The starting design is a nanobody (VHH) modelled against a type I restriction-modification system specificity protein from Lactobacillaceae, possibly a single domain of it. All structures and binding outcomes here are computed predictions, and none has been measured in an assay.

Target: MKYRLSDISTIISGGTPKKKVKEYWNGSIPWITIKDFNAKKTNSFTNYISEKGLNNSSANLTKENDILISSRGTVGKLLMVKSGMAFNQSIYDIRTDTKKVNSDYLYYWLYKNIEEIKQKVHGSVFDTITRETFDLIEIALPDLSVQSEISSKIKVIDEKIEANQQINDNLVV

Starting design: QVQLVETGGGLVQPGGSLRLSCTASGFTIEYELMTWYRQAPGKQRELVAVIDGDDGKTNYTDSVRGRFTISRDNTKNMVYLQMNSLKPEDTAVYYCNVESRNSWGQGTQVTVSS

Folding the sequences together gives this model.
């Protein structure tokens, strides 16, 4: 069954609190930028905002297993996140409809297809993802059980690569 | 309430110039990703230009690159589209958009004809 990406997910934009207002910053809420996109997941963050910063800006919070995608700069980087994080305006949050799509399956599908997705954004040479980009991307989805089976196999391989990378990094220290 | 109002459209001869303005209210454009789109009769809406509110970087669709310039004035909360060397193909309704809020203006008509 083919779906538009916008039919199987909610697209949420980020925001930036006013940088001149010091009370908006250095709180407890991670504020993700493209610099934090180093792997499928991350444990460290460069910037934080306060609850005042969140509430006085266009920033929005993530939910568990949301997929962040960079829309400018280095377009098409992906990060899968836990709940309770904010992000800037150069990032979209792809929140899956779990009745239709497994979040890990969508992450790996996006990762595999990102270069083709960038080329599909019309004959324009825009190096920018917009909300309308998500109406143009089509994905053929198998049943949820098949999605889970496929993503579980890829996830095992992916986690083994990360574990081997961590072992190698420790030996170099 | 988020609101965008486009002005500056009109009738112009080929090779002419127009400057479109987008007045934003209900939010500040600072750090926002602001966009101009256009829709010609019988065609799908297309992205024309974008400006990143954080670093001021711009980008354009190929058909307007070198002819159109997007800019902003944070103090007036306005976004502009300077359109030079206009062609009949540029005839469309032009819309201002703020990506973070998925909010659109009513549009302003630009007509390029002899």
């Amino acid at each position: 069954m083919k779906y538009r990406l916008s039919d199987i997910s909610t697209i949420i934009s980020g925001g930036t609190p006013k940088k001149k207002v010091k009370e908006y910053w250095n709180g407890s809420i991670p504020w993700i930028t493209i610099k934090d996109f180093n792997a499928k997941k991350t444990n460290s963050f460069t910037n934080y905002i306060s609850e005042k910063g969140l509430n006085n800006s266009s920033a929005n919070l993530t939910k568990e297993n949301d997929i962040l995608i960079s829309s400018r700069g280095t377009v098409g980087k992906l990060l899968m996140v836990k709940s309770g994080m904010a992000f800037n305006q150069s990032i979209y949050d792809i929140r899956t409809d779990t009745k239709k799509v497994n979040s890990d399956y969508l992450y790996y599908w996006l990762y595999k297809n990102i270069e083709e997705i960038k080329q599909k954004v019309h004959g324009s040479v825009f190096d920018t993802i917009t909300r309308e980009t998500f109406d143009l991307i089509e994905i053929a989805l198998p049943d949820l059980s098949v999605q889970s089976e496929i993503s579980s196999k890829i996830k095992v391989i992916d986690e083994k690569i990360e574990a081997n990378q961590q072992i190698n990094d420790n030996l170099v220290v | 309430q988020v609101q965008l109002v486009e002005t500056g459209g009109g009738l112009v001869q080929p090779g002419g110039s127009l400057r479109l303005s987008c007045t934003a209210s209900g939010f500040t454009i600072e750090y926002e990703l602001m966009t101009w789109y256009r829709q010609a009769p019988g065609k799908q809406r297309e992205l024309v230009a974008v400006i990143d509110g954080d670093d001021g970087k711009t980008n354009y669709t190929d058909s307007v690159r070198g002819r159109f310039t997007i800019s902003r004035d944070n103090t007036k909360n306005m976004v502009y589209l300077q359109m030079n060397s206009l062609k009949p193909e540029d005839t469309a309704v032009y819309y201002c958009n703020v990506e973070s809020r998925n909010s659109w203006g009513q549009g302003t008509q630009v007509t390029v004809s002899s």

Numbering is sequential along each chain and follows no antibody scheme. The nanobody sits mostly on target loops. Its Leu33 (CDR1) and Asp52 (CDR2) meet target Arg72, while its Leu47, Val50, Asn59 and Thr61 gather around target Phe126. In CDR3, Glu99 hydrogen-bonds to target Tyr92 and Arg131. Each mutant is made from, and compared with, the template, meaning the best design so far.

## Mutant 1: position 59

The replacement is asparagine 59 to serine, in CDR2, where the asparagine rests against target Phe126. The mutant scores above the starting design and becomes the template.

Ser59 only grazes target Arg72 and Phe126, but binder Leu33 now reaches target Gln89, and binder Ser100 hydrogen-bonds to target Ser58. The smaller side chain may let other loops settle closer.

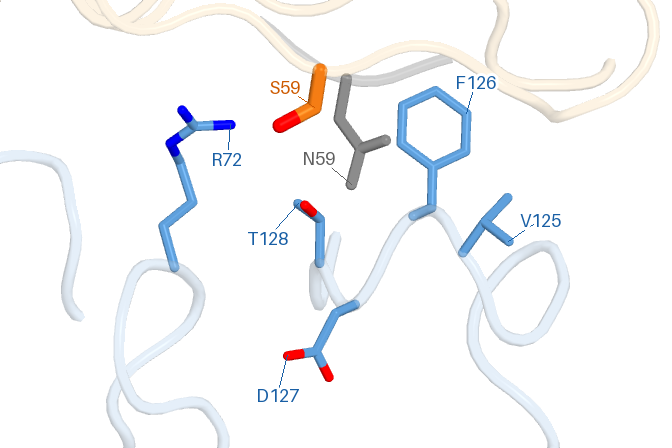
Asparagine 59 (gray) to serine (orange), with target residues including Arg72 and Phe126 in blue. Dashes in these pictures mark polar contacts in a single prediction; the discussion ignores those that don't recur across predictions.

## Mutant 2: positions 28, 50, 99 and 100

The replacements are threonine 28 to aspartate, valine 50 to phenylalanine, glutamate 99 to aspartate and serine 100 to arginine. Thr28 brushes target Lys18, and Val50 lies against target Arg72 and Phe126. Glu99 hydrogen-bonds to target Ser13, Tyr92 and Arg131, and Ser100 to target Ser58. Predicted binding is stronger, and all four are carried forward.

The pose shifts. Asp28 makes no lasting contact, while Phe50 covers target Phe126, Asp127 and Thr128. Asp99 still bonds to target Tyr92 and Arg131 and also touches Thr130. Arg100 lies along target Ser13 and Gln89 and hydrogen-bonds to Gly14, Ser58 and Arg131, despite the nearby positive charge of Arg72. Binder Tyr31 leaves target Thr16 and Lys19 for Arg72. The broad ring and long arginine plausibly fill the interface better, although no single replacement can be credited.

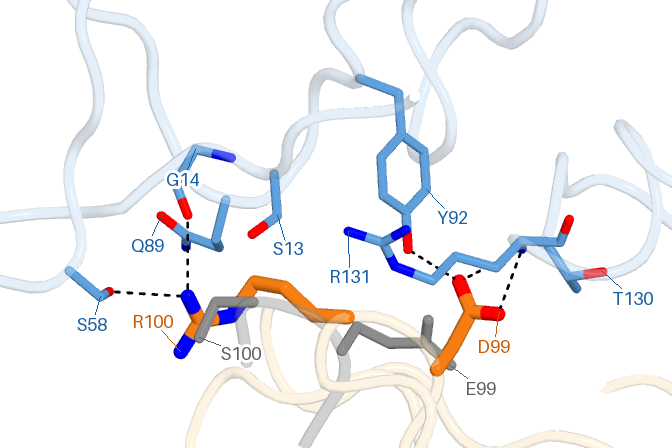
Serine 100 to arginine and glutamate 99 to aspartate, with target Ser13, Ser58, Gln89, Tyr92 and Arg131.

## Mutant 3: positions 31 and 99

This mutant changes tyrosine 31 to glutamate and aspartate 99 to phenylalanine. The Tyr31 backbone bonds to target Arg72, and Asp99 engages target Tyr92, Thr130 and Arg131. It is expected to be a weaker binder, so the template stays.

The nanobody docks differently, with Phe99 among target Tyr105, Tyr108, Ile150 and Ile154, and Glu31 skimming target Ile157. A nonpolar ring probably cannot sustain the aspartate's polar network.

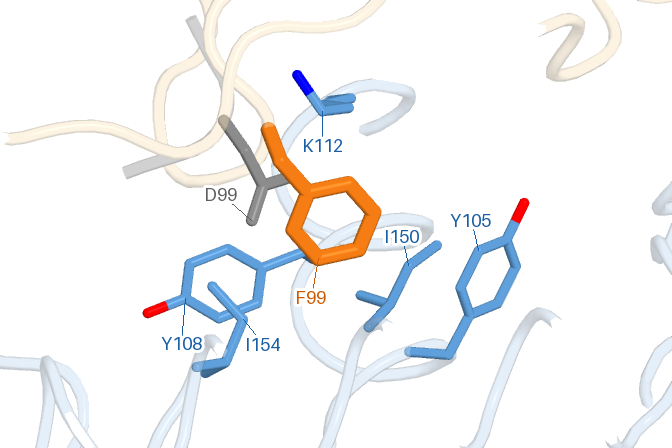
Aspartate 99 to phenylalanine, with the old binder laid onto the new pose near target Tyr105, Tyr108, Ile150 and Ile154.

## Mutant 4: positions 30 and 54

Glutamate 30 to methionine is paired with aspartate 54 to leucine. Glu30, in CDR1, has no stable partner. Asp54, in CDR2, forms a salt bridge with target Arg72 and hydrogen-bonds to target Gln89 and Ser90. The mutant scores above the template and takes its place.

Met30 also stays clear of the target, while Leu54 leans on target Arg72, whose charge is no longer close to binder Arg100. Burying an aspartate means stripping away its water, so nonpolar contact may be the better bargain here. Position 54 is the likelier cause, but it is not tested alone.

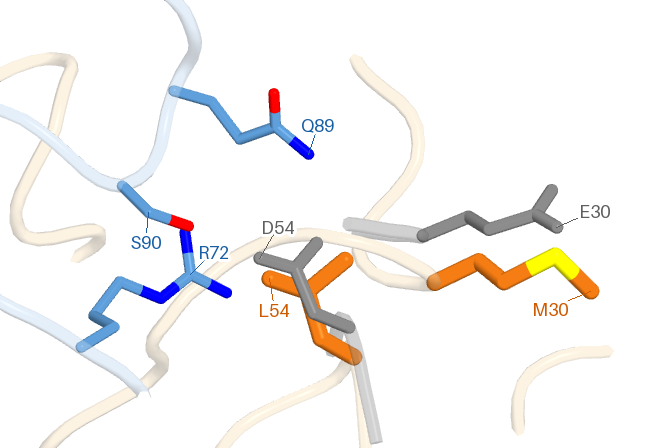
Aspartate 54 to leucine and glutamate 30 to methionine, with target Arg72, Gln89 and Ser90.

## Mutant 5: position 100

The sole replacement is arginine 100 to methionine. The arginine side chain touches target Ser13 and Gln89 and hydrogen-bonds to target Ser58 and the Gly14 backbone. Predicted binding is much weaker, and arginine is retained.

Met100 fits against target Ser13, Gln89, Ile91 and Tyr92 but cannot supply those hydrogen bonds. Binder Tyr37, Lys57 and Thr61 also lose polar contacts, although binder Arg101 picks up target Ser58. Length alone seems insufficient, which suggests that the arginine's hydrogen-bonding tip helps hold the pose.

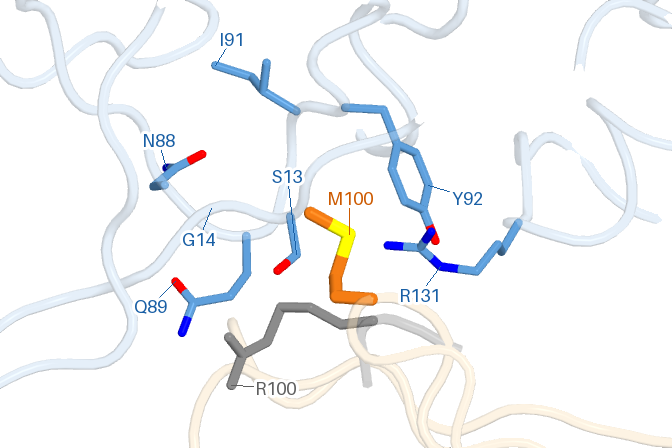
Arginine 100 to methionine, with target Ser13, Gly14, Gln89, Ile91 and Tyr92.

## Mutant 6: positions 31, 33, 52 and 99

Here the replacements are tyrosine 31 to tryptophan, leucine 33 to tyrosine, aspartate 52 to glutamate and aspartate 99 to histidine. The first three old residues contact target Arg72, and Asp99 bonds to target Tyr92 and Arg131. The mutant scores far below the template and is dropped.

No reliable pose emerges. Every new side chain is larger, so crowding is a possible cause.

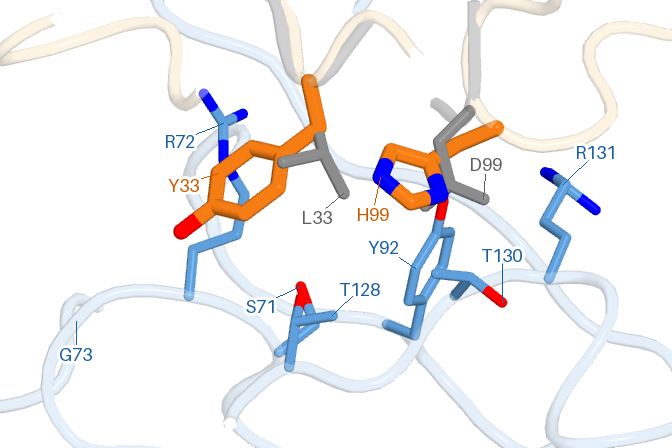
Aspartate 99 to histidine and leucine 33 to tyrosine, laid onto the template's pose near target Arg72, Tyr92 and Arg131.

## Mutant 7: positions 31, 33, 54 and 59

This mutant combines tyrosine 31 to leucine, leucine 33 to methionine, leucine 54 to methionine and serine 59 to tyrosine. Tyr31 and both leucines touch target Arg72, while Ser59 by now rests on target Phe126. It is expected to be a much weaker binder, and nothing is kept.

Its placement is too uncertain to show why. Tyrosine may be too bulky at position 59, or flexible methionines may support target Arg72 less well.

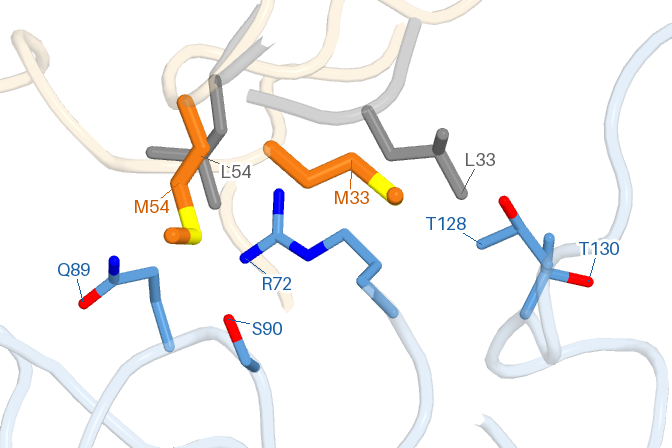
Leucine 54 to methionine and leucine 33 to methionine, with target Arg72, Gln89 and Ser90.

## Mutant 8: positions 53 and 100

Glycine 53 to glutamate accompanies arginine 100 to glutamine. Gly53, in CDR2, just reaches target Arg72, and Arg100 bonds to target Gly14, Ser58, Tyr92 and Arg131. Predicted binding is far weaker, and the template stands.

The complex cannot be modelled with confidence. Glutamine can donate hydrogen bonds but may lack the reach, and a side chain at position 53 could also disturb its loop.

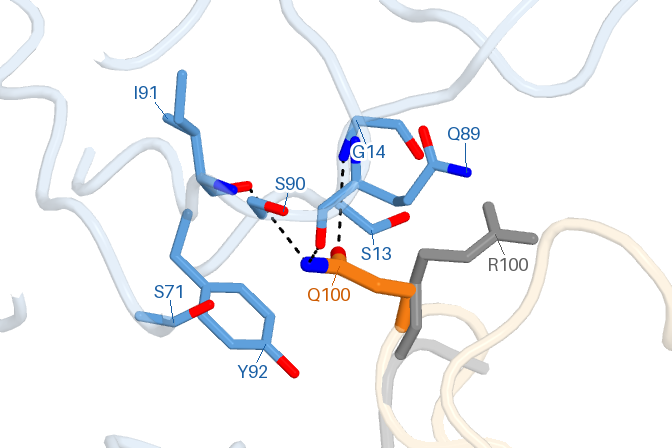
Arginine 100 to glutamine, with target Ser13, Gly14, Gln89 and Tyr92.

## Mutant 9: positions 52 and 99

The replacements are aspartate 52 to asparagine and aspartate 99 to tyrosine. Asp52 makes a salt bridge with target Arg72, and Asp99 sits among target Tyr92, Thr130 and Arg131. The pair scores far below the template and is discarded.

There are no dependable contacts to read. Losing the salt bridge, forcing a ring into a compact polar site, or both could be responsible.

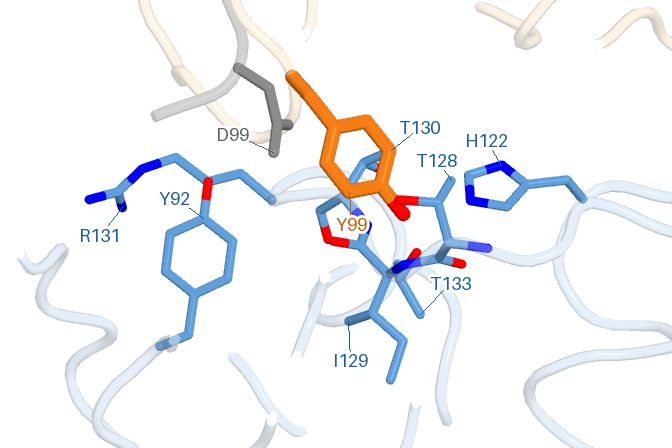
Aspartate 99 to tyrosine, laid onto the template's pose near target Tyr92, Thr130 and Arg131.

## Mutant 10: positions 32 and 100

Glutamate 32 to tryptophan comes with arginine 100 to leucine. Glu32, in CDR1, only brushes target Arg72, whereas the Arg100 side chain bonds to target Gly14 and Ser58. This is expected to be a far weaker binder and is set aside.

The pose is unresolved. Like methionine, leucine lacks a polar tip, which may explain the result, though the bulky tryptophan could contribute.

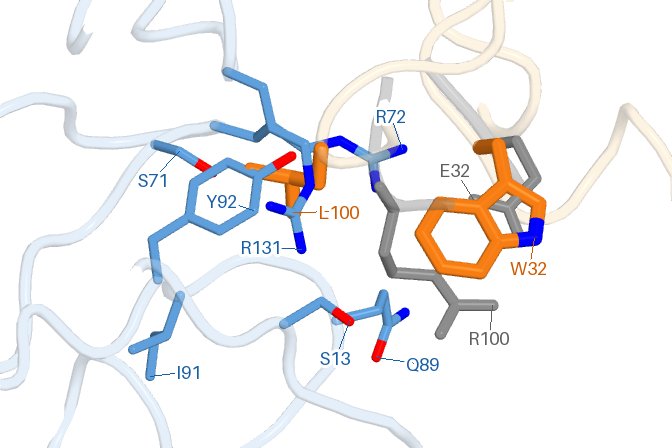
Arginine 100 to leucine and glutamate 32 to tryptophan, laid onto the template's pose near target Ser13, Arg72 and Gln89.

## Mutant 11: positions 31 and 54

This mutant changes tyrosine 31 to aspartate and leucine 54 to glycine. Both old residues contact target Arg72, the tyrosine through its backbone. Predicted binding is weaker, so neither replacement is adopted.

Asp31 makes only glancing contact with target Arg72 and Gln89, and Gly54 holds no steady contact. Thinner cover around that arginine is the likely cost.

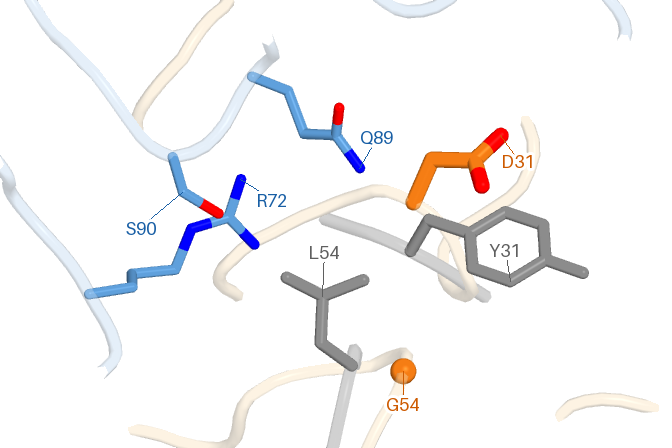
Tyrosine 31 to aspartate and leucine 54 to glycine, with target Arg72, Gln89 and Ser90.

## Mutant 12: positions 33 and 99

Leucine 33 to aspartate is combined with aspartate 99 to leucine. Leu33 lies against target Arg72, and Asp99 bonds to target Tyr92 and Arg131. The mutant scores far below the template, which is retained.

No trustworthy docking is found. The exchange presumably removes nonpolar contact at one site and side-chain hydrogen bonds at the other.

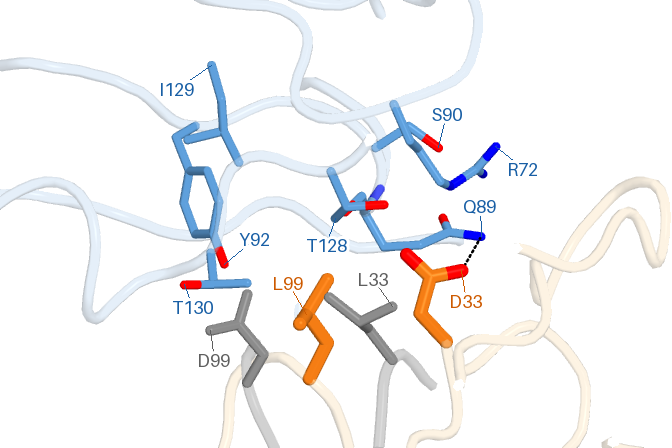
Aspartate 99 to leucine and leucine 33 to aspartate, with target Arg72, Tyr92 and Thr130.

## Mutant 13: positions 50, 52, 99 and 102

The replacements are phenylalanine 50 to tyrosine, aspartate 52 to glutamate, aspartate 99 to tyrosine and asparagine 102 to aspartate. Phe50 covers target Phe126 and Thr128, Asp52 pairs with target Arg72, and Asp99 and Asn102 both meet target Arg131. Predicted binding is much weaker, and all four are rejected.

Without a settled pose the cause is unclear, although losing Asp99 is a feature shared with earlier setbacks.

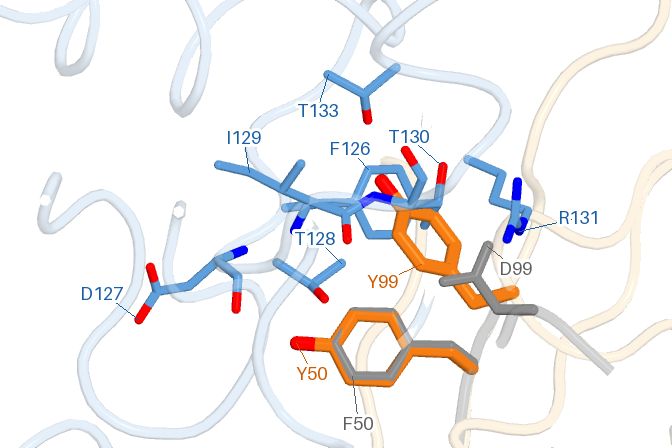
Aspartate 99 to tyrosine and phenylalanine 50 to tyrosine, laid onto the template's pose near target Phe126, Thr128 and Arg131.

## Mutant 14: positions 33 and 102

This mutant carries leucine 33 to glutamate and asparagine 102 to lysine. Leu33 touches target Arg72, and Asn102, in CDR3, touches target Arg131. It is expected to be a much weaker binder, leaving the template unchanged.

Its position on the target is uncertain. An acid may substitute poorly for leucine's nonpolar surface, even beside an arginine, and the lysine may repel target Arg131.

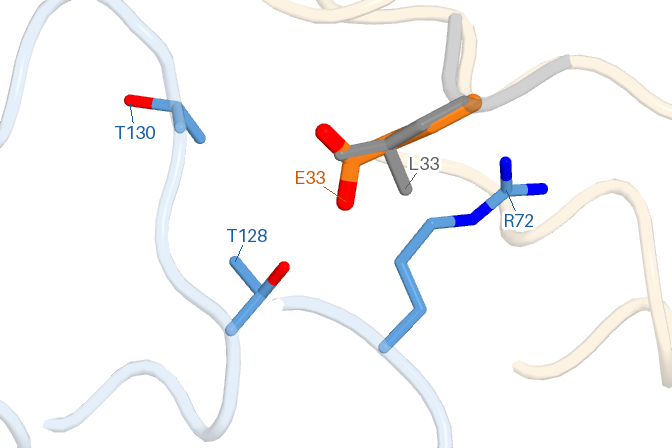
Leucine 33 to glutamate, laid onto the template's pose near target Arg72, Thr128 and Thr130.

## Mutant 15: positions 50 and 99

Phenylalanine 50 to histidine joins aspartate 99 to asparagine. Phe50 rests on target Phe126 and Thr128, and Asp99 bonds to target Tyr92 and Arg131. The mutant scores far below the template and is not kept.

No convincing complex is predicted. Both replacements roughly preserve shape, suggesting that the nonpolar ring, the carboxylate or both matter for their chemistry.

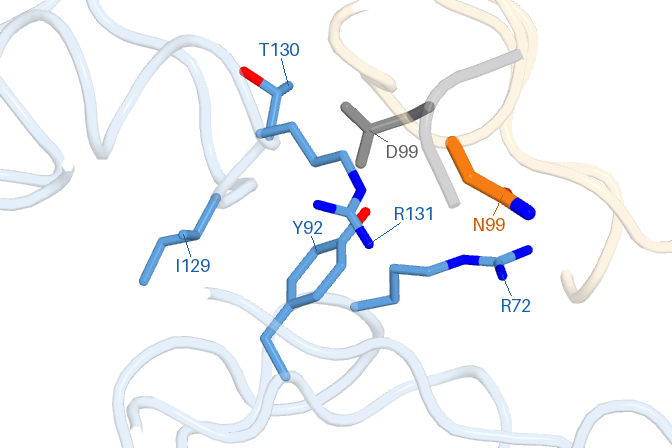
Aspartate 99 to asparagine, laid onto the template's pose near target Tyr92, Thr130 and Arg131.

## The resulting design

The best design overall is mutant 4: QVQLVETGGGLVQPGGSLRLSCTASGFDIMYELMTWYRQAPGKQRELVAFIDGLDGKTSYTDSVRGRFTISRDNTKNMVYLQMNSLKPEDTAVYYCNVDRRNSWGQGTQVTVSS

It differs from the start by Asp28, Met30, Phe50, Leu54, Ser59, Asp99 and Arg100. Its predicted binding is far stronger than the starting design's, and its interface is modelled with moderate confidence.

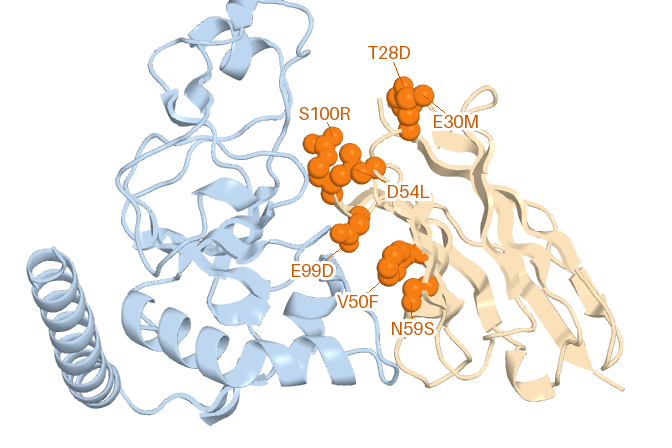
The whole final complex, with the target pale blue, the binder pale orange and side chains that differ from the start as orange spheres.

## What this target wants

In CDR3, the predictions favor a short acid at binder position 99, facing target Tyr92 and the Arg131 backbone, and arginine at 100, reaching target Gly14 and Ser58. Around target Arg72, they favor a salt bridge from binder Asp52, flanked by leucines at 33 and 54, with Tyr31 retained. At target Phe126, they favor a nonpolar aromatic ring at binder position 50 and a small residue at 59, supported by framework Leu47 and Thr61.

The predictions disfavor replacing binder Arg100, putting bulky or neutral residues at 99, and adding acids at 31 or 33 merely because a target arginine is near. Only positions 59 and 100 are tested alone, so the other preferences are inferences from combined replacements.